# Reading a minibinder interface on Q56419

An arginine in a loop of the target, the protein with UniProt accession Q56419, forms hydrogen bonds with the backbone of an 85-residue minibinder. All structures and binding outcomes here are computed predictions, not measurements.

Target sequence: MEGRTLEEVQEEVFKRHGVLVPKKELEDLAKALEEAGLLLTEKVEARLKEEEEKLKRERPMRLAGLSYPEGEREARAFLEAFRASYPGEGEEARVLLMPHLEPSRVPEVYGAALAALEKTPPPERIYLVGVAHRPLKEKAAALPVPFQTPFGPALPDLPALQALDALLPFELFNTPLAFREEHSLELPLFFLKGRFPEARVLPLLVARRSPELGEALKVVLRDFPGLLVLAVDLSHVGPRFGDTPLTRTLAEEARRRDLGFLERLAEGEPEAALAFLGANPTRIDGVEVVASLLPLLRERKGKVLAHRLDLEAPTLSAVGAGTLVL

Starting binder: SPQALEFLKLFIELLKNEIAEVKKALKEGDPEKLEEKLKELERLVEGLMKNVLFAKGDSTALKKLAREIWKLKEEIEKLKKELEK

Modelled complex:
């Protein structure tokens, strides 16, 4: 039993919202939540349905003018600046691991991804696998609609998405609202669409480990070849993430953890990479994606192109980001 | 909002307590009443999910809530299967 007492919950709700929650019944709690505007109102349900219907047609840009430029010309200049921040050469990728952290915080890591794309033949399609930051109805989801970018719409690969859906023991197209503000797809997609304007996209989210997704994708990739992109961040450490304040020692541990993880992936040993994380695998943001896609990562050797542990001085926290080609 | 996210956290804790009570009563309680309770908890978790899907806030905080919702759904599903035996 790890929860607060009912009385503690009731007192806190009253103090914060002015709503008295009865001690004995969840039905009365549901009514109190409704009175506070949090659940089950006809207006909230209507708004949810309206937003969901919009997302069944297209996914608009949410971060234009915030994380990247809205105009196409400015967006192309933005890509070139990011490429220039990484002085190295890329390597051809069949699988690319890249971040979804705010691009301005890790410019050379995104630049390394661009360098890899320069060496990669234009694919017919991109399997873009991000991290769900909101709940999904299932372990994974897709949204089979155009995603708007400054470079034009990224069109969905409907035949490949339908083939994937048919192979899964759950409906793939299950939670459109989870895509509405999902930056783990939008931020990488900007870079991918800018470099591969003709490629179609399979926009996928993983909420929890889904071995079924990895097995199905292995089959779909044989019939619908393309570039697989894991859009994941690495270590999350410090008070912003529920940890103690970042110290030099903890930062070195996080760097070592990130690099050890990436290096084992680069050796074609994804199970070893997961085992290396030990008892705290969830400190790395991309764990569920890697754990879901094992069949696609085994025995595929490659190279770590870049890594940064990005420090958040005001929060005494940090986020790791890396670029890996396989 | 920060206030909405804090309220949702408190609601999750309440649901955890109710699930724990069903677990304790699983062998000795009235199966029909427990089944009705689990259906109500399932409905409340779905409502919780809709609120988190629409909520504004820090993506890390929202992801933590999403993980808690998934745990609640898994526990309810396990209990429903145990009750059907």
């Amino acid at each position: 039993m790890e929860g607060r007492t009912l009385e503690e919950v009731q007192e806190e709700v009253f103090k914060r919202h002015g709503v008295l929650v009865p001690k004995k019944e969840l039905e009365d709690l549901a009514k109190a939540l409704e009175e506070a505007g949090l659940l089950l109102t006809e207006k909230v349900e209507a708004r949810l349905k309206e937003e969901e219907e919009k997302l069944k047609r297209e996914r608009p840009m949410r971060l234009a003018g915030l994380s990247y430029p809205e105009g196409e010309r400015e967006a192309r200049a933005f890509l070139e600046a990011f490429r220039a921040s990484y002085p190295g050469e890329g390597e051809e990728a069949r699988v690319l691991l890249m971040p979804h952290l705010e691009p301005s915080r890790v410019p050379e890591v995104y630049g390394a991804a661009l360098a890899a794309l320069e060496k990669t033949p234009p694919p017919e399609r991109i399997y873009l696998v991000g991290v769900a930051h909101r709940p999904l109805k299932e372990k994974a989801a897709a949204l089979p609609v155009p995603f708007q970018t400054p470079f034009g719409p990224a069109l969905p690969d409907l035949p490949a998405l339908q083939a994937l859906d048919a192979l899964l023991p759950f409906e793939l197209f299950n939670t459109p609202l989870a895509f509405r503000e999902e930056h783990s797809l939008e931020l990488p997609l900007f870079f991918l669409k800018g470099r591969f304007p003709e490629a179609r996209v399979l926009p996928l989210l993983v909420a929890r480990r889904s071995p079924e997704l990895g097995e199905a994708l292995k089959v779909v990739l044989r019939d619908f070849p393309g570039l697989l992109v894991l859009a994941v961040d690495l270590s999350h450490v410090g008070p912003r993430f529920g940890d103690t304040p970042l110290t030099r020692t903890l930062a070195e541990e996080a760097r070592r953890r990130d690099l050890g993880f990436l290096e084992r992936l680069a050796e074609g040993e994804p199970e070893a990479a997961l085992a290396f994380l030990g008892a705290n695998p969830t400190r790395i943001d991309g764990v569920e994606v890697v754990a879901s896609l094992l069949p696609l990562l085994r025995e595929r050797k490659g190279k770590v192109l870049a890594h940064r542990l990005d420090l958040e001085a005001p929060t005494l926290s940090a986020v790791g980001a890396g670029t890996l080609v396989l | 909002s920060p206030q909405a996210l804090e309220f949702l956290k408190l609601f999750i804790e309440l649901l955890k307590n109710e699930i724990a009570e069903v677990k304790k009563a699983l062998k000795e309680g009235d199966p029909e009443k427990l089944e009705e309770k689990l259906k109500e908890l399932e409905r409340l978790v779905e409502g919780l999910m809709k609120n988190v899907l629409f909520a504004k806030g820090d993506s890390t905080a929202l992801k933590k809530l999403a993980r808690e919702i998934w745990k609640l759904k898994e526990e309810i599903e396990k209990l429903k299967k145990e009750l059907e035996k």

That arginine is target Arg134, and its loop lies against binder helices 2 and 3. Each mutant is made from, and compared with, the best design so far, called the baseline.

## 1. Mutant W70N

Problem: Is W70N likely to hurt the interaction with the target?

Solution: Yes, predicted binding is far worse. Binder Trp70 in helix 3 rests against target Glu138 and Arg208, whereas the mutant finds no reliable placement. Small, polar asparagine probably cannot replace the ring's broad surface. The baseline stays.

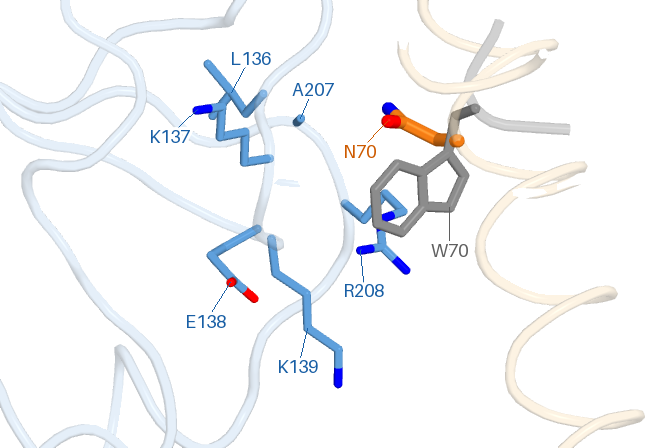
W70N near target Glu138 and Arg208, with the old side chain gray, the new one orange and target residues blue. Dashes in these pictures mark polar contacts in a single prediction; only those that persist from model to model count as bonds in the text.

## 2. Mutant N51W

Problem: State whether N51W is favourable or unfavourable for binding.

Solution: Unfavourable, as modelled. Binder Asn51 in helix 2 has no lasting contact. Tryptophan reaches target Leu40, but the binder shifts, rearranging helix 1 contacts and separating its Ser59 from target His133. Accommodating the bulky ring may cost more than it gains, and the edit is dropped.

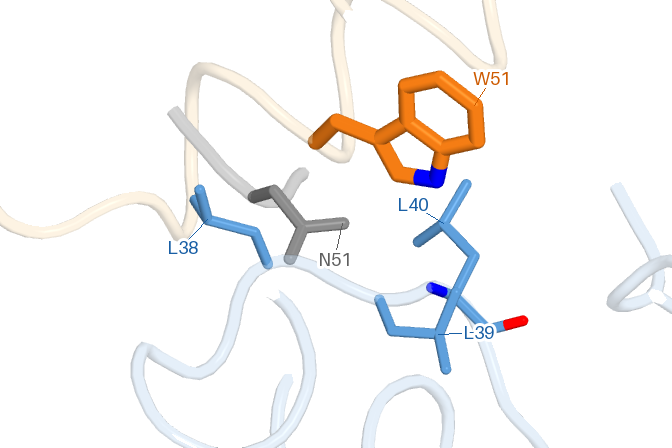
N51W beside target Leu38, Leu39 and Leu40.

## 3. Mutant E6D

Problem: What is the expected effect of E6D on binding?

Solution: Essentially none is expected. Neither acid at this helix 1 position steadily engages the target. The binder moves, gaining contacts with target Glu35 and Ala36 while losing others with Leu29 and Leu33, perhaps an even trade. The baseline stays.

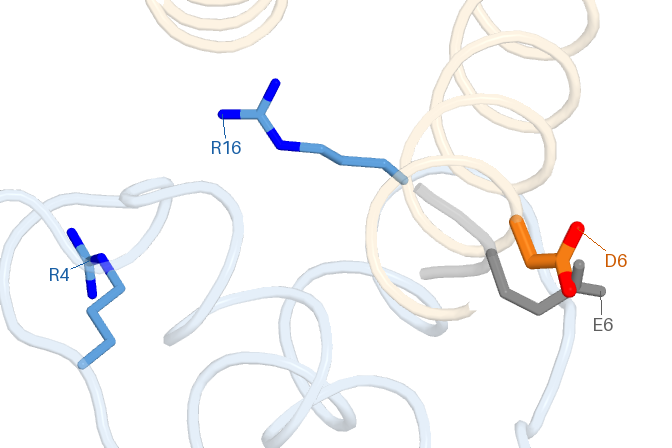
E6D with target Arg4 and Arg16.

## 4. Mutant A66V

Problem: Imagine a binder differing from the baseline only by A66V. How would its affinity compare?

Solution: Predicted affinity is far lower. Binder Ala66 in helix 3 sits against target Arg134 and Pro135, and with valine no dependable complex emerges. The space is probably too tight for a branched side chain. Alanine is retained.

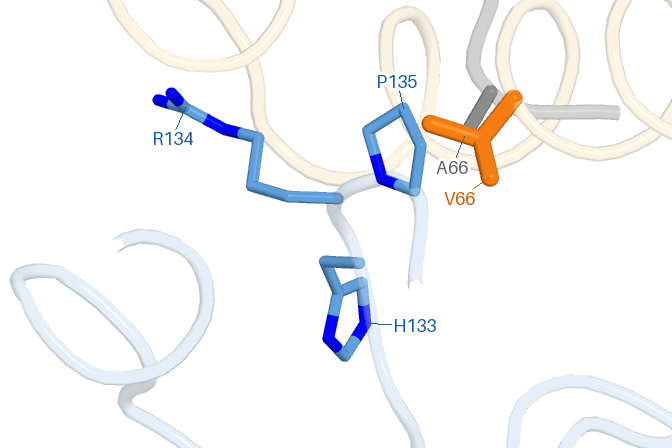
A66V beside target His133, Arg134 and Pro135.

## 5. Mutant W70Y

Problem: Is W70Y likely to hurt the interaction?

Solution: No, it is predicted to help. Binder Tyr70 keeps tryptophan's contact with target Arg208, exchanges Glu138 for Pro135 and Ala207, and hydrogen-bonds to the backbone of target Leu136. Binder Ala66 loses touch with target Arg134. Unlike asparagine, tyrosine offers both an aromatic face and a far-reaching polar tip, which may explain the gain. This becomes the baseline.

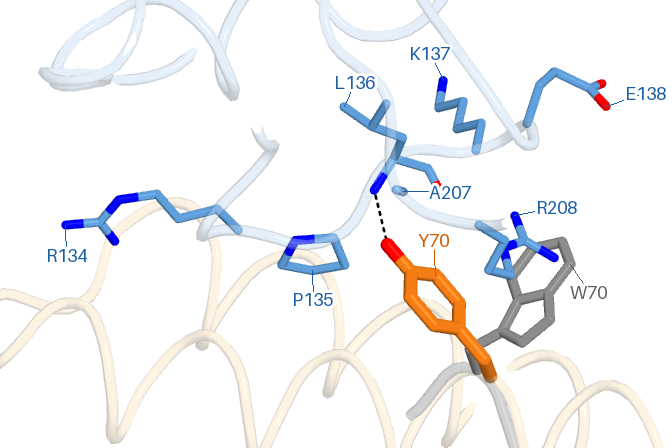
W70Y among target Pro135, Leu136, Ala207 and Arg208.

## 6. Mutant N17R/F54I

Problem: State whether N17R/F54I is favourable or unfavourable for binding.

Solution: Favourable, by prediction. Binder position 17 in helix 1 makes no stable contact before or after. In helix 2, Phe54 touches target Val44 and Leu48, while the smaller isoleucine keeps only Leu48. These contacts do not explain the gain, and neither edit is tested alone. Both carry forward.

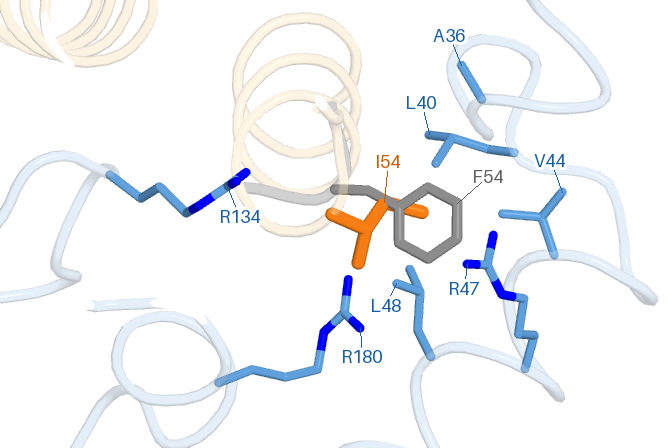
F54I near target Val44, Arg47 and Leu48.

## 7. Mutant M49F/S59P

Problem: Briefly, what effect should M49F/S59P have on binding?

Solution: It is expected to enhance binding. Binder Phe49 in helix 2 covers target Pro135, Leu136 and Lys137, as methionine does. Binder Pro59 keeps serine's contact with target His133 and adds His183. The binder also shifts, bringing its Arg67 to target Thr282 and Glu288.

A rigid ring may fit the loop better, and proline may steady the start of helix 3, but their contributions cannot be separated. Both join the baseline.

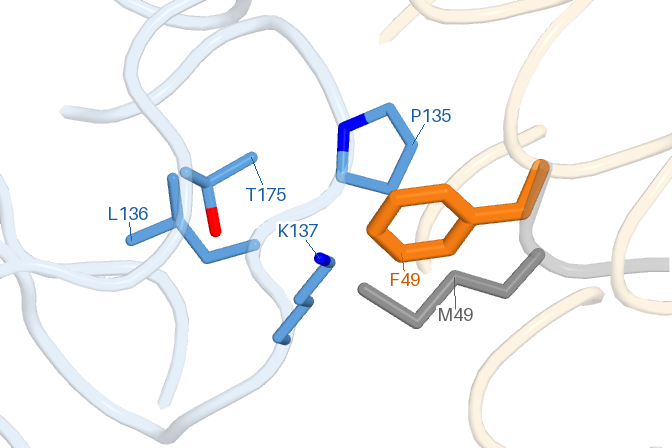
M49F against target Pro135, Leu136 and Lys137.

## 8. Mutant V52Y/P59N

Problem: Imagine the baseline with only V52Y/P59N added. How would its affinity compare?

Solution: Computed affinity is far lower. Binder Val52 in helix 2 touches target Pro135 and bonds through its backbone to Arg134, while binder Pro59 meets target His133 and His183. The mutant has no convincing bound position. Tyrosine may crowd the loop, though losing proline could also matter. Neither edit is kept.

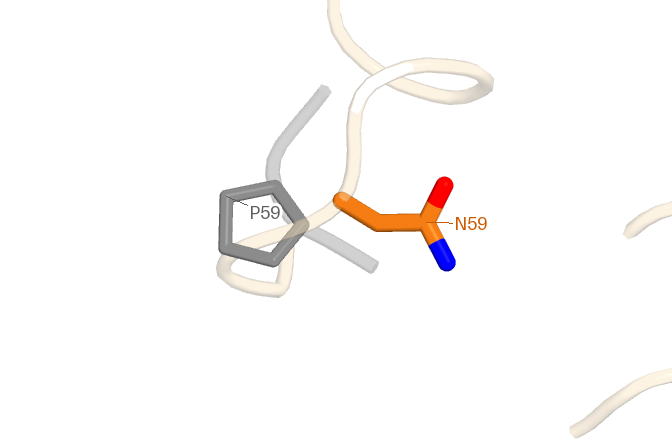
P59N, with the old binder laid onto the new pose and no target residue close enough to draw.

## 9. Mutant F11D/F49M

Problem: Is F11D/F49M likely to hurt the interaction?

Solution: Yes, the predicted harm is large. Binder Phe11 in helix 1 touches target Ala36, and binder Phe49 covers target Pro135 to Lys137; the mutant cannot be placed reliably. Earlier baselines tolerate Met49, so suspicion falls on replacing a hydrophobic ring with charged aspartate, although that edit is not isolated. The baseline stays.

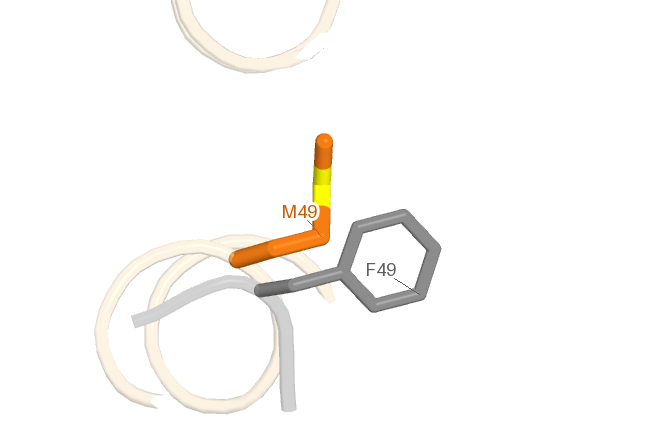
F49M, with the old binder overlaid on the new pose and no target residue within drawing range.

## 10. Mutant N51L/A55W

Problem: State whether N51L/A55W is favourable or unfavourable for binding.

Solution: Neither; the prediction looks neutral. Binder Asn51 now touches target Leu39, whereas leucine meets Ala32, Leu33 and Ala36. In the binder's loop, Trp55 preserves the backbone bond to target Arg134 and adds Leu29 and Ala32. However, the binder shifts and its Lys50 loses a salt bridge to target Glu45, possibly offsetting the added packing. Neither edit is kept.

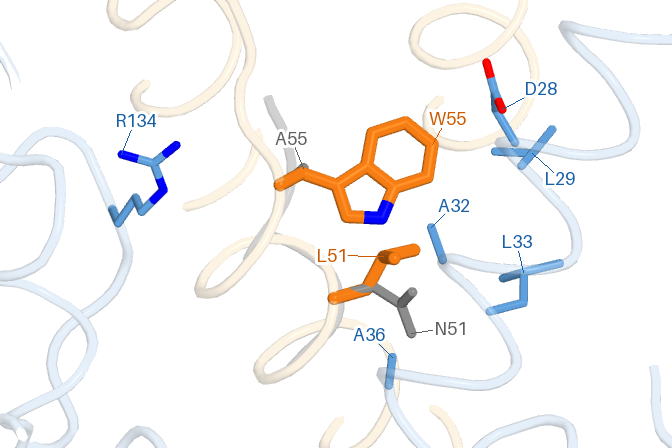
N51L/A55W near target Leu29, Ala32, Leu33 and Arg134, with the old binder laid onto the new pose.

## 11. Mutant N51I

Problem: What is the expected effect of N51I?

Solution: Binding is expected to stay about the same. Binder Ile51 extends asparagine's contact with target Leu39 to Leu38 and Leu40 as the pose shifts. Isoleucine suits these leucines chemically, yet more hydrophobic contact brings no clear benefit. The baseline stays.

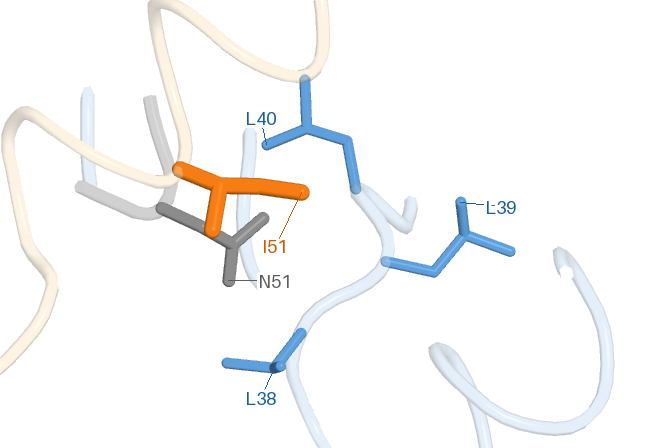
N51I beside target Leu38, Leu39 and Leu40.

## 12. Mutant N51A/T60E

Problem: Imagine a binder differing from the baseline only by N51A/T60E. How would its affinity compare?

Solution: Predicted affinity is slightly higher. Binder Ala51 gives up target Leu39 and only grazes Leu38. In helix 3, binder Glu60 keeps threonine's contact with target Phe241 and adds hydrogen bonds to His133 and His236.

Histidines are good partners for a carboxylate, but nearby target Asp285 may repel it, and the shifted binder loses its salt bridges to target Glu288. These costs may limit the pair's gain. Both edits carry forward.

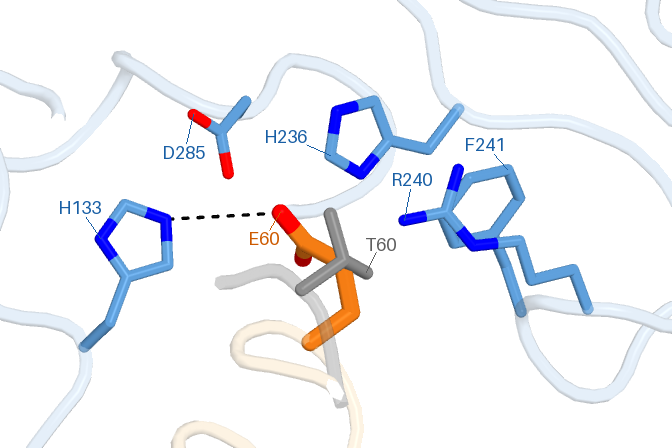
T60E among target His133, His236, Phe241 and Asp285.

## 13. Mutant L10Q/G47H

Problem: Is L10Q/G47H likely to hurt the interaction?

Solution: No, modelled binding is roughly unchanged. Binder Leu10 in helix 1 brushes target Val13, while glutamine rests on Phe14. In helix 2, binder His47 reaches target Leu39, where glycine has no steady partner. These contacts lie away from the Arg134 loop and seem to add little. The baseline stays.

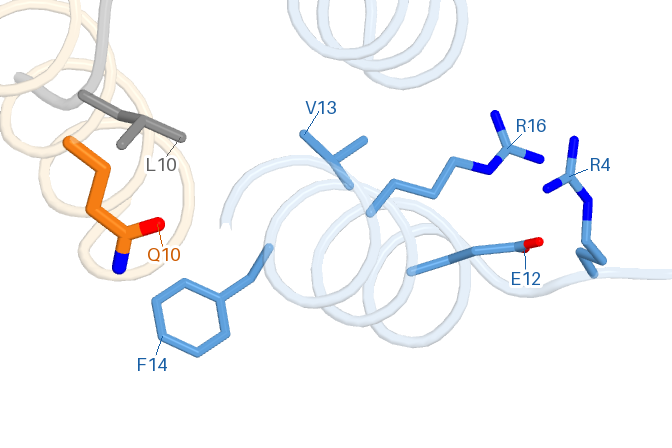
L10Q near target Val13 and Phe14.

## 14. Mutant F11E/L62Y

Problem: State whether F11E/L62Y is favourable or unfavourable for binding.

Solution: Unfavourable, as computed. Binder Phe11 has no lasting contact in this baseline, while glutamate gains a salt bridge to target Arg16 and a hydrogen bond to His17. In helix 3, binder Leu62 skims target His133 and Arg134, whereas tyrosine leans on Arg134. The binder shifts and its Leu53 loses the backbone bond to that arginine, which may outweigh the gains. Neither edit is kept.

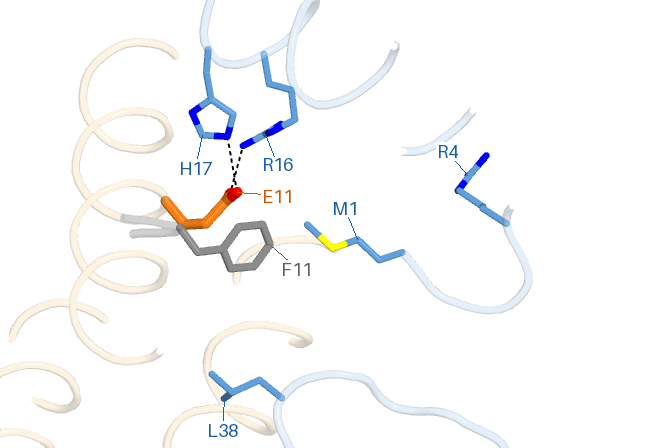
F11E near target Arg16 and His17.

## 15. Mutant F49Y/K64F

Problem: In short, what effect should F49Y/K64F have?

Solution: It is expected to diminish binding greatly. Binder Phe49 covers target Pro135 to Lys137, and binder Lys64 in helix 3 lies against target Phe241, hydrogen-bonding to its backbone. The mutant yields no trustworthy complex. Phenylalanine cannot make lysine's bond, and tyrosine's hydroxyl may fit poorly; either could be responsible. The baseline stays.

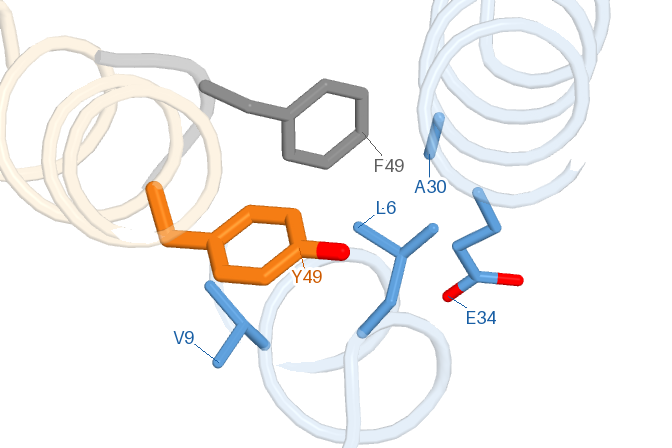
F49Y, with the old binder laid onto the new pose, near target Leu6, Val9, Ala30 and Glu34.

## What this target wants

The best design is mutant 12, predicted to bind far better than the start. It carries N17R/M49F/N51A/F54I/S59P/T60E/W70Y.

Final binder: SPQALEFLKLFIELLKREIAEVKKALKEGDPEKLEEKLKELERLVEGLFKAVLIAKGDPEALKKLAREIYKLKEEIEKLKKELEK

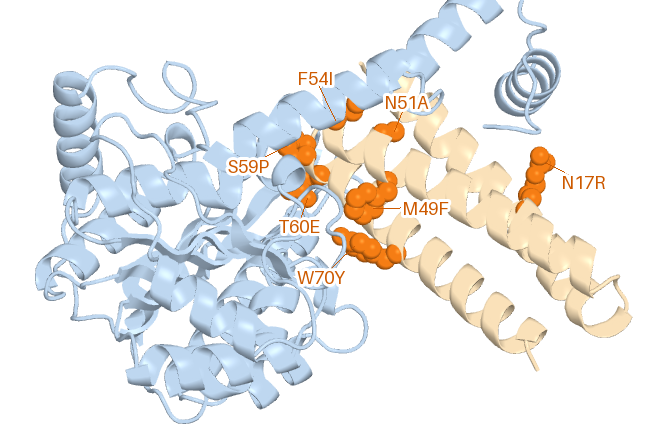
The final complex, with the target pale blue, the binder pale orange and side chains that differ from the start as orange spheres.

The predictions favour a close fit around the target loop from His133 to Lys137. The backbones of binder Val52, Leu53 and Ala55 hold target Arg134, while binder Phe49, a small Ala66 and an aromatic, hydrogen-bonding Tyr70 surround target Pro135.

In helix 3, the favoured design sets Pro59 and Glu60 against target histidines, though each arrives with another edit, and uses Lys63 and Lys64 to bond with target Asp285 and Phe241. Binder Lys50 and Asp58 supply opposite charges for target Glu45 and Arg240, and hydrophobic binder Ile54 meets target Leu48.

On the binder, the predictions argue against branching at 66, losing the ring at 70 and placing tryptophan at 51. Paired edits also suggest caution with acids at 11, tyrosine at 49, 52 or 62, asparagine at 59 and phenylalanine at 64. Extra contacts from helix 1 or position 51 bring little predicted reward, so preserving the fit around the target loop comes first.